# Substitutions in a minibinder against a Urinicoccus metallopeptidase family protein

The target was a metallopeptidase family protein from Urinicoccus.

Target sequence: MFTIEEVQELLDEAALRLPQGIFDGLTGGVILSEEEVYHPEDLNHDLLIMGQYQVDSFGSRIVIYYGSLMKVYGNESRGFLYQEVEKLLHHELRHHIERLAGVNDLAEEDAVFLEGYRKGHHE

Starting binder sequence: DDDDDDEFIFDILEIAAEVFVKNLNDYPLFLNSDDDDEELFQLILDFAKEKFGFEFDSDSSPKIKEKFKEIKKKIKANAKLPIFSP

In silico complex, binder last:
Amino acid sequence: MFTIEEVQELLDEAALRLPQGIFDGLTGGVILSEEEVYHPEDLNHDLLIMGQYQVDSFGSRIVIYYGSLMKVYGNESRGFLYQEVEKLLHHELRHHIERLAGVNDLAEEDAVFLEGYRKGHHE
Amino acid sequence: DDDDDDEFIFDILEIAAEVFVKNLNDYPLFLNSDDDDEELFQLILDFAKEKFGFEFDSDSSPKIKEKFKEIKKKIKANAKLPIFSP
């Protein structure tokens, strides 16, 4: 069993290994919640949600669920738990990257590219 | 330095490449030029940094460049098909 402070340390370590700019635009950051959260279709108290990427009108955030992690991995080694926390963080960050890719106006990027091209080939 | 870290890095590169190329008005013409692989690669790295804040390690550049060759082949193959967004 690990305290929430110990899991926070693992999560911070995993986040610090990444280029920090990846968190730009993640306005709510990465949150470690005490909650134990079950999937809505859970029937046997064994289908847990470990993390979520959340978006609302105020911004975006990643939530990692300490209670869910302890329910499933609480008896594992620190090294094993770290690997699972790192994978979880990467999974949720992929959602953030995919949202940035779909939310940003693709026409704006094309216009910037063409302007740079035109300036380089000025006749 | 783990294989899992490389997998995440390569996923970011692929997303960046696909989005960047889809943003080009002359997308089929650009992709058919084999002479500009180095320039295209650098543009995509710059795009990933600008859009996602993800800065690729320059020391890993040969490994990332090898993966880019695979990604470019996938994008060129998809660009030659008639593709309509749903």
């Amino acid at each position: 069993m690990f305290t929430i402070e110990e899991v926070q340390e693992l999560l911070d370590e995993a986040a610090l290994r990444l280029p920090q700019g990846i968190f730009d635009g993640l306005t709510g950051g990465v949150i470690l919640s005490e909650e134990e959260v079950y999937h809505p279709e859970d029937l046997n108290h064994d289908l847990l949600i470990m993390g979520q990427y959340q978006v609302d009108s105020f911004g975006s955030r990643i939530v990692i669920y300490y209670g869910s992690l302890m329910k499933v991995y609480g008896n594992e080694s620190r090294g094993f738990l770290y690997q699972e926390v790192e994978k979880l963080l990467h999974h949720e960050l992929r959602h953030h990257i995919e949202r940035l890719a779909g939310v940003n106006d693709l026409a704006e990027e094309d216009a910037v590219f063409l302007e740079g091209y035109r300036k380089g080939h000025h006749e | 330095d783990d294989d899992d870290d490389d997998e995440f890095i390569f996923d970011i590169l692929e997303i960046a490449a696909e989005v960047f190329v889809k943003n080009l008005n002359d997308y089929p013409l650009f992709l058919n030029s084999d002479d500009d692989d180095e320039e295209l690669f650098q543009l995509i790295l710059d795009f990933a940094k600008e859009k996602f804040g993800f800065e690729f390690d320059s020391d890993s550049s040969p490994k990332i460049k090898e993966k880019f060759k695979e990604i470019k082949k996938k994008i060129k193959a998809n660009a030659k098909l008639p593709i309509f967004s749903p």

All structures and binding effects described here were predicted by computation, and none was measured.

1. The first trial applied D2T/F8N/F52P to the starting design. In binder helix 1, D2 had no consistent partner and F8 lay against target L18, I22, H90 and L93; binder F52, in helix 3, met target I97, L100 and A101. The variant ranked far lower and could not be placed reliably on the target. Losing two aromatic side chains and putting proline in a helix were plausible causes that could not be separated.

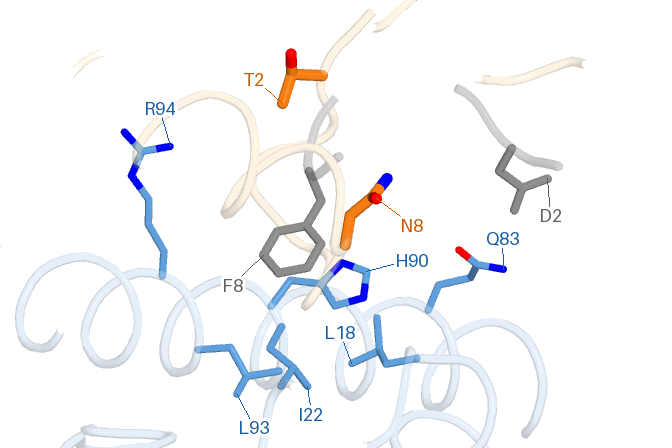
F8N and D2T overlaid on the earlier pose near target L18, I22, H90 and L93, with old side chains gray, new ones orange and target residues blue. Dashes in these pictures mark polar contacts in a single prediction; the text goes by what most predictions agree on, which may be fewer bonds.

2. D11E/F30I/F54I altered binder D11, salt-bridged to target R94; binder F30, a helix 2 residue without steady contact; and binder F54, a loop residue against target P19 and I22. Predicted affinity was about the same, and the starting design was retained. In a shifted pose, binder E11 only grazed target R94, while binder I54 still met target I22. Binder G53 lost its backbone hydrogen bond to target I22, perhaps offset by new packing of binder I9 against target P19.

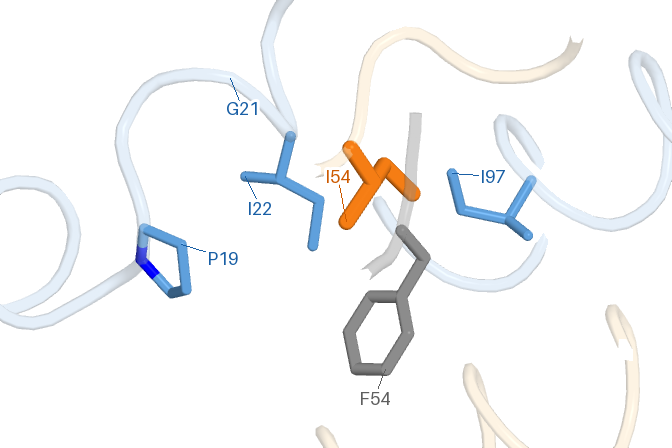
F54I with target P19, G21, I22 and I97.

3. N23A removed a helix 1 amide that only brushed target D110. Predicted affinity was far lower, and no dependable binding pose emerged. So marginal a contact did not explain the loss.

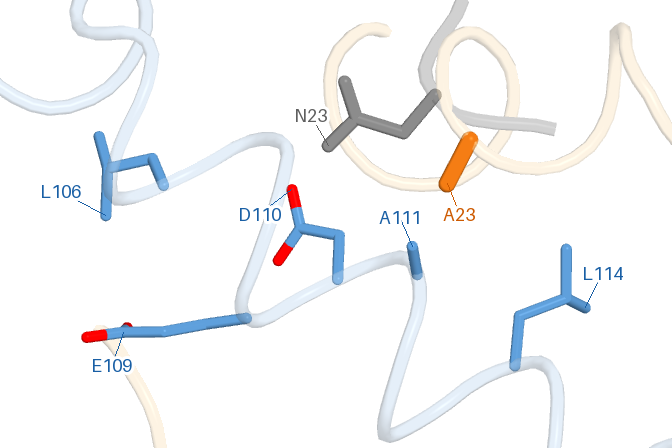
N23A with target L106, E109, D110 and L114.

4. I15Q replaced a helix 1 isoleucine resting on target I97. The variant was expected to be a far weaker binder, and its position on the target was uncertain. A polar amide probably suited this nonpolar contact poorly.

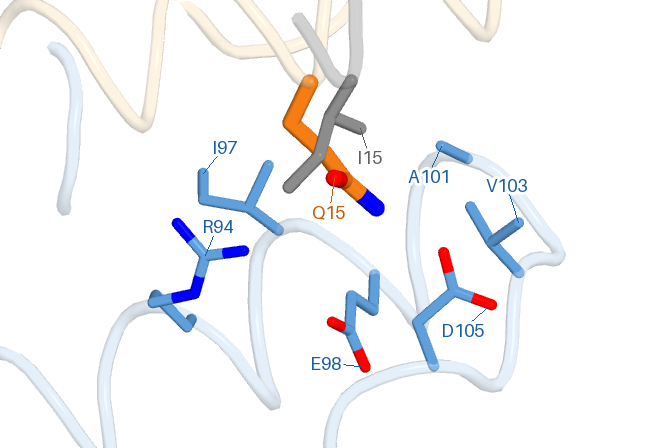
I15Q with target R94, I97, E98 and A101.

5. D4N neutralized an aspartate early in helix 1 that lightly touched target K87. The design ranked higher and became the running best. The pose shifted, with binder N4 hydrogen-bonding to target E86 and lying against target K87. Unlike aspartate, asparagine can donate a side-chain hydrogen bond to a carboxylate, which likely explained the gain.

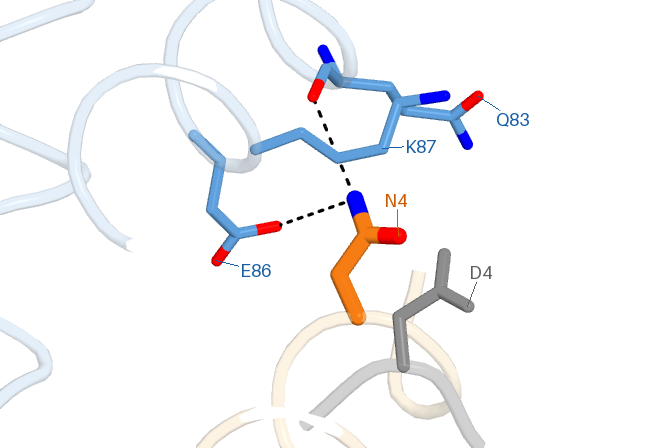
D4N with target Q83, E86 and K87.

6. D1S changed the binder's first residue, which had skimmed target Q83 and E86. Predicted affinity was higher, and the substitution was carried forward alongside D4N. Binder S1 formed a backbone hydrogen bond to target E86. Removing a negative charge may have let the terminus settle beside that glutamate.

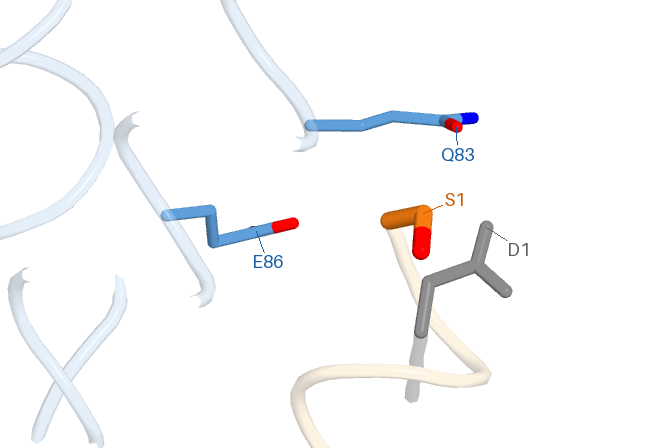
D1S with target Q83 and E86.

7. F8L exchanged the ring lodged among target L18, I22, H90 and L93 for a smaller aliphatic side chain. It ranked far lower than the running best and gave no reliable pose. As a lone substitution, it suggested that hydrophobicity was insufficient here and that the site needed the size or flat shape of phenylalanine.

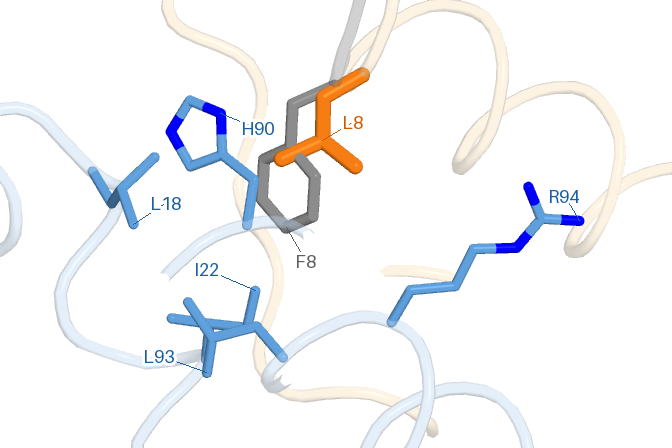
F8L overlaid on the earlier pose, with target L18, I22, H90 and L93.

8. P82A replaced a helix 4 proline that had no lasting contact with the target. The ranking was essentially unchanged, and the running best stood. Alanine also found no partner, consistent with a position outside the interface.

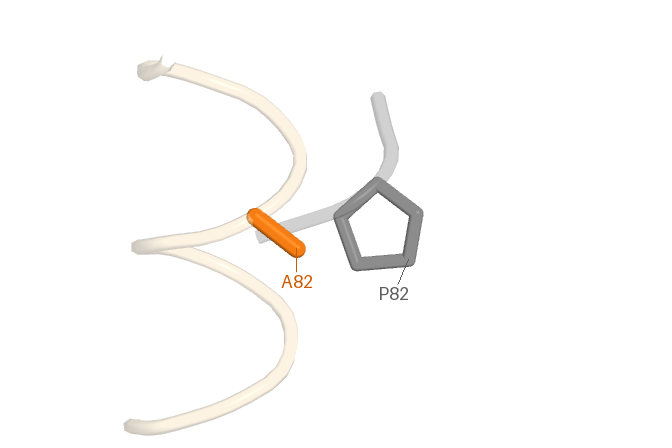
P82A, with the old binder overlaid on the new pose and no target residue close enough to draw.

9. D5L/I15V/E18K changed three helix 1 positions. Binder D5 formed a salt bridge with target R17 but sat near the like charge of target E86; binder I15 rested on target I97, and binder E18 had no steady partner. The variant ranked about level and was not adopted. Binder L5 grazed target R17, L18 and H90, binder V15 only brushed target I97 and its neighbors, and binder K18 formed a salt bridge with target D105. Gains and losses may have cancelled, or each may have been small.

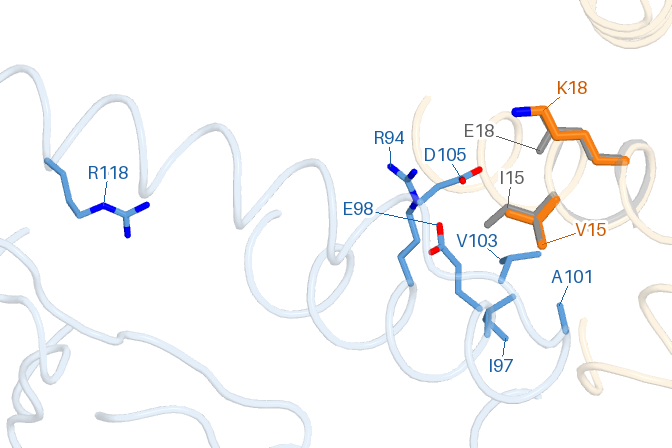
I15V and E18K with target I97, E98, A101, V103 and D105.

10. D5L/E55D/S85K again replaced the aspartate between target R17 and E86, together with two binder loop residues: E55, which skimmed target P19, and S85, which had no consistent contact. This design was expected to be a stronger binder and became the running best. Binder L5 lightly touched target R17, L18 and H90, while the loop positions gained no contacts. Relief of repulsion from target E86 was a possible reason, but D5L was not isolated and its combination in trial 9 had brought no gain.

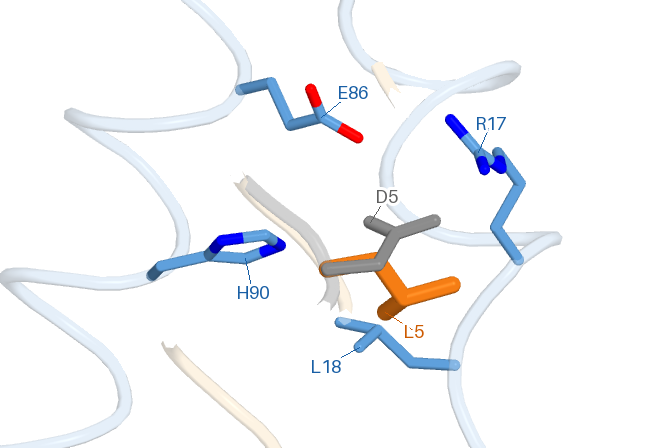
D5L with target R17, L18, E86 and H90.

11. D55N removed the charge from the loop residue at the edge of target P19. Predicted affinity was lower, so aspartate stayed. Binder N55 made a backbone hydrogen bond with target Q20, and binder I9 and F54 gained packing against target P19 and G21, respectively, but binder G53 lost its bond to target I22. The rearranged loop may have fitted less well, although the same bond had been lost without net cost in trial 2.

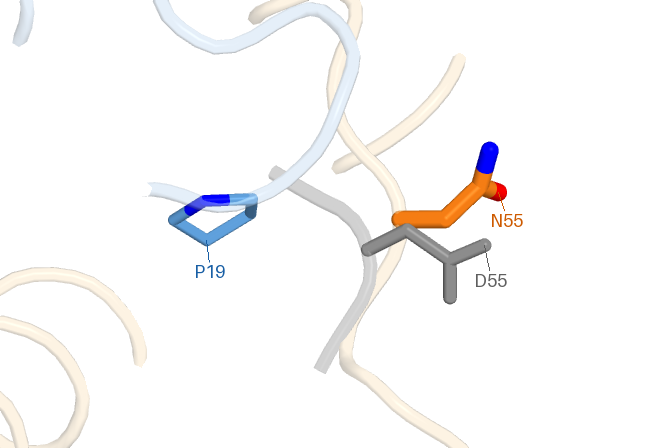
D55N with target P19.

12. L5I/F8A/D55S combined changes to binder L5, loosely touching target R17, L18 and H90; binder F8, seated among target L18, I22, H90 and L93; and binder D55, beside target P19. The variant ranked far lower, with no trustworthy pose. Removal of the ring was the likeliest cause given trial 7, though the other substitutions could have contributed.

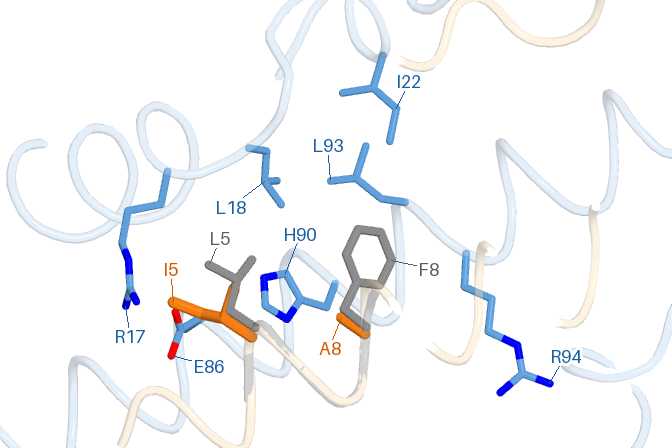
F8A and L5I overlaid on the earlier pose, with target R17, L18, I22, H90 and L93.

13. F52Y added a hydroxyl to the helix 3 ring that covered target I97, L100 and A101. The result was expected to be a far weaker binder. Tyrosine met the same residues, but binder K51 lost its hydrogen bond to the backbone of target L100. The hydroxyl may have been poorly accommodated at this nonpolar patch, disturbing the adjacent bond.

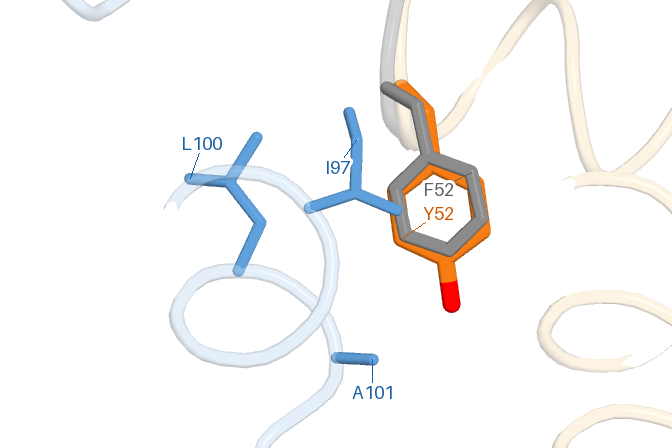
F52Y with target I97, L100 and A101.

14. L5M/D11S/D55E altered binder L5, in light contact with target R17, L18 and H90; binder D11, salt-bridged to target R94; and binder D55, grazing target P19. Predicted affinity hardly moved, and the running best was kept. Methionine packed more fully against the same partners, serine only brushed target R94, and glutamate stayed peripheral. Either the salt bridge mattered little or the added packing compensated for it.

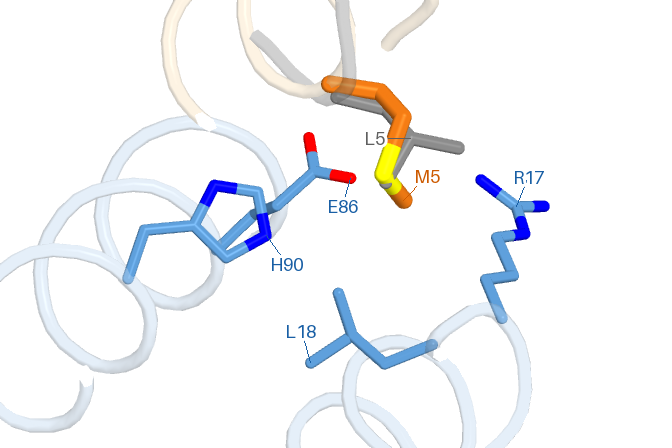
L5M with target R17, L18, E86 and H90.

15. F8K/I12T/F52L replaced three hydrophobic binder residues: F8 at the site around target L93, I12 on target I97, and F52 on target I97, L100 and A101. Predicted affinity was far lower, and no well-defined complex was obtained. A charge in place of the F8 ring was probably harmful, but its effect could not be separated from those of a more polar threonine and a smaller leucine.

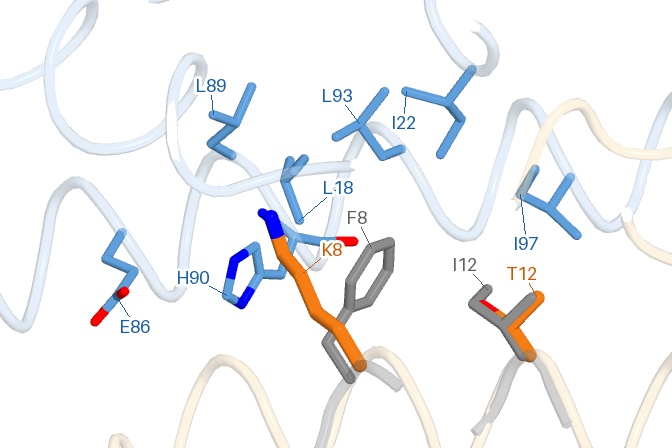
F8K and I12T overlaid on the earlier pose, with target L18, I22, H90, L93 and I97.

16. S1K/F54L/D55Q changed binder S1, by then hydrogen-bonded to target Q83 and E86; binder F54, against target P19 and I22; and binder D55, skimming target P19. The design ranked far lower. In a shifted pose, binder K1 had no steady partner and binder L54 retained only target P19. Binder K51 and G53 lost their hydrogen bonds to the target backbone. These losses apparently outweighed new packing of binder L5 on target H90 and binder I15 on target R94, though no single substitution could be blamed.

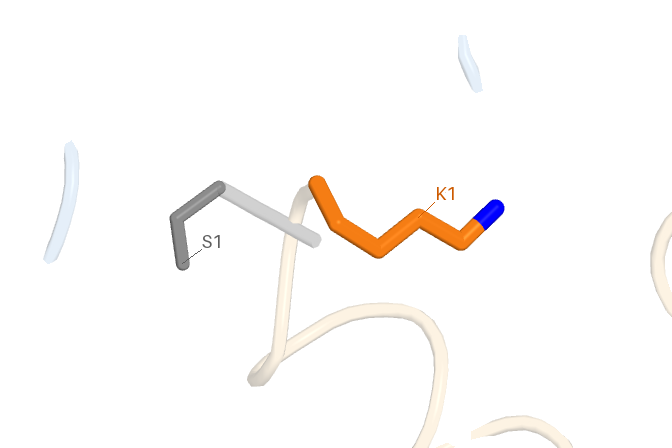
S1K, with the old binder overlaid on the new pose and no target residue near enough to show.

17. L5V/F8Y/D55E modified the ring held by target L18, I22, H90 and L93, along with the light contacts of binder L5 near target R17 and binder D55 near target P19. A far weaker binder was predicted. Tyrosine kept the ring's partners, binder V5 packed against target R17 and binder I15 against target R94, while binder N4 lost its packing on target K87. An unfavorably buried hydroxyl was a plausible cause, but F8Y was not tested alone.

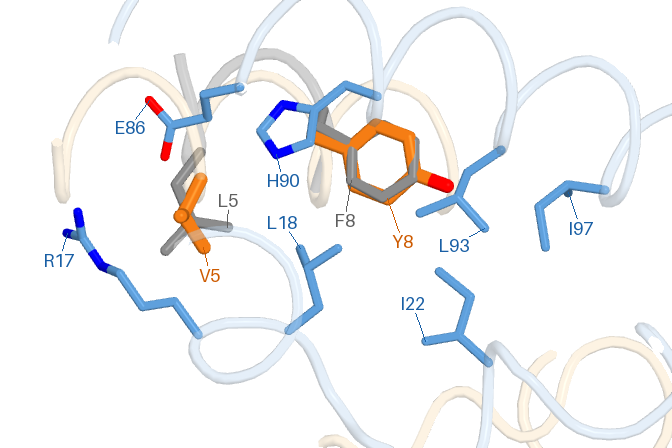
F8Y and L5V with target R17, L18, I22, H90 and L93.

18. S58E/D59F/P82A changed two loop residues and the helix 4 proline, none of which steadily touched the target. The variant ranked higher and became the running best. Binder E58 and F59 both lay against target P19, whereas binder A82 remained without a partner. Since P82A alone had been neutral, the gain probably came from one or both loop substitutions; an aromatic ring is generally a good partner for proline.

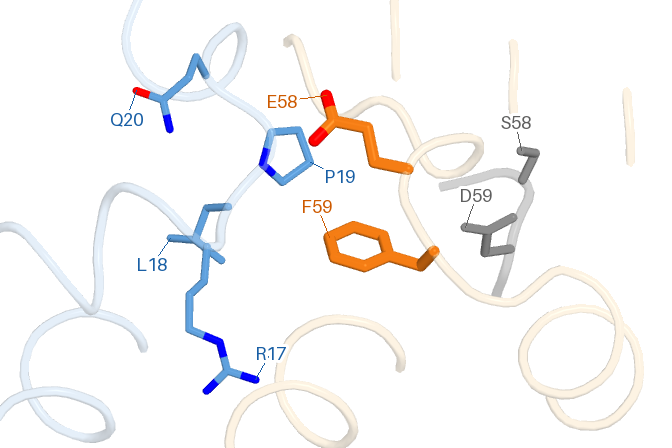
S58E and D59F near target R17, L18, P19 and Q20, with the old binder overlaid on the new pose.

19. I15V shortened the helix 1 side chain that rested on target I97. It ranked about the same, and isoleucine was retained. Valine packed against target R94 instead. Together with trial 4, this suggested that the position tolerated a smaller nonpolar residue much better than a polar one.

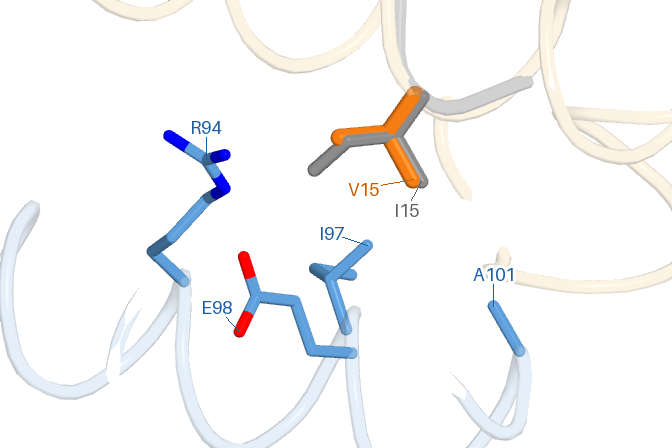
I15V with target R94, I97, E98 and A101.

The best design overall came from trial 18 and carried D1S/D4N/D5L/E55D/S58E/D59F/P82A/S85K. It ranked far higher than the starting design, and its interface was predicted with confidence.

Final binder sequence: SDDNLDEFIFDILEIAAEVFVKNLNDYPLFLNSDDDDEELFQLILDFAKEKFGFDFDEFSSPKIKEKFKEIKKKIKANAKLAIFKP

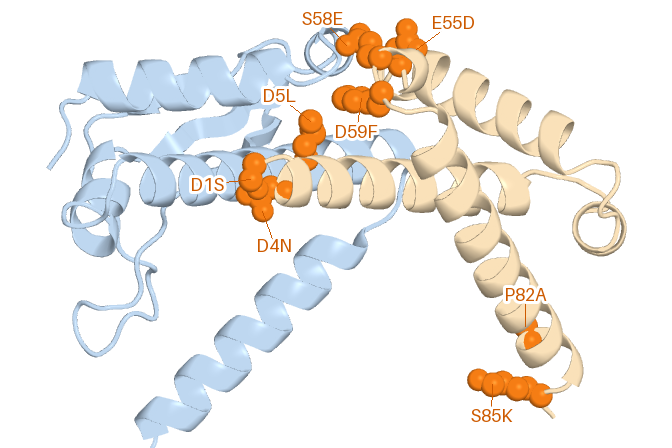
The final complex, with the target pale blue, the binder pale orange and side chains that differ from the start as orange spheres.

Against this target, the predictions favored a hydrophobic center: binder F8 among target L18, I22, H90 and L93, binder F52 over target I97, L100 and A101, and binder I12 and I15 on target I97. Phenylalanine was preferred at binder positions 8 and 52, and isoleucine or valine at 15. Beside this center, binder F54 covered target P19 and I22, binder E58 and F59 extended the packing on that proline, and binder K51 and G53 hydrogen-bonded to the backbone of target L100 and I22, respectively.

Near target E86, the predictions favored uncharged residues over aspartate: serine at binder position 1, asparagine at 4 and, less certainly, leucine at 5. Variants that lost a salt bridge to target R94 or gained one to target D105 showed no net change. The substitutions most clearly to avoid were F8L, I15Q, N23A and F52Y, each of which alone sharply lowered predicted affinity, and to a lesser degree D55N.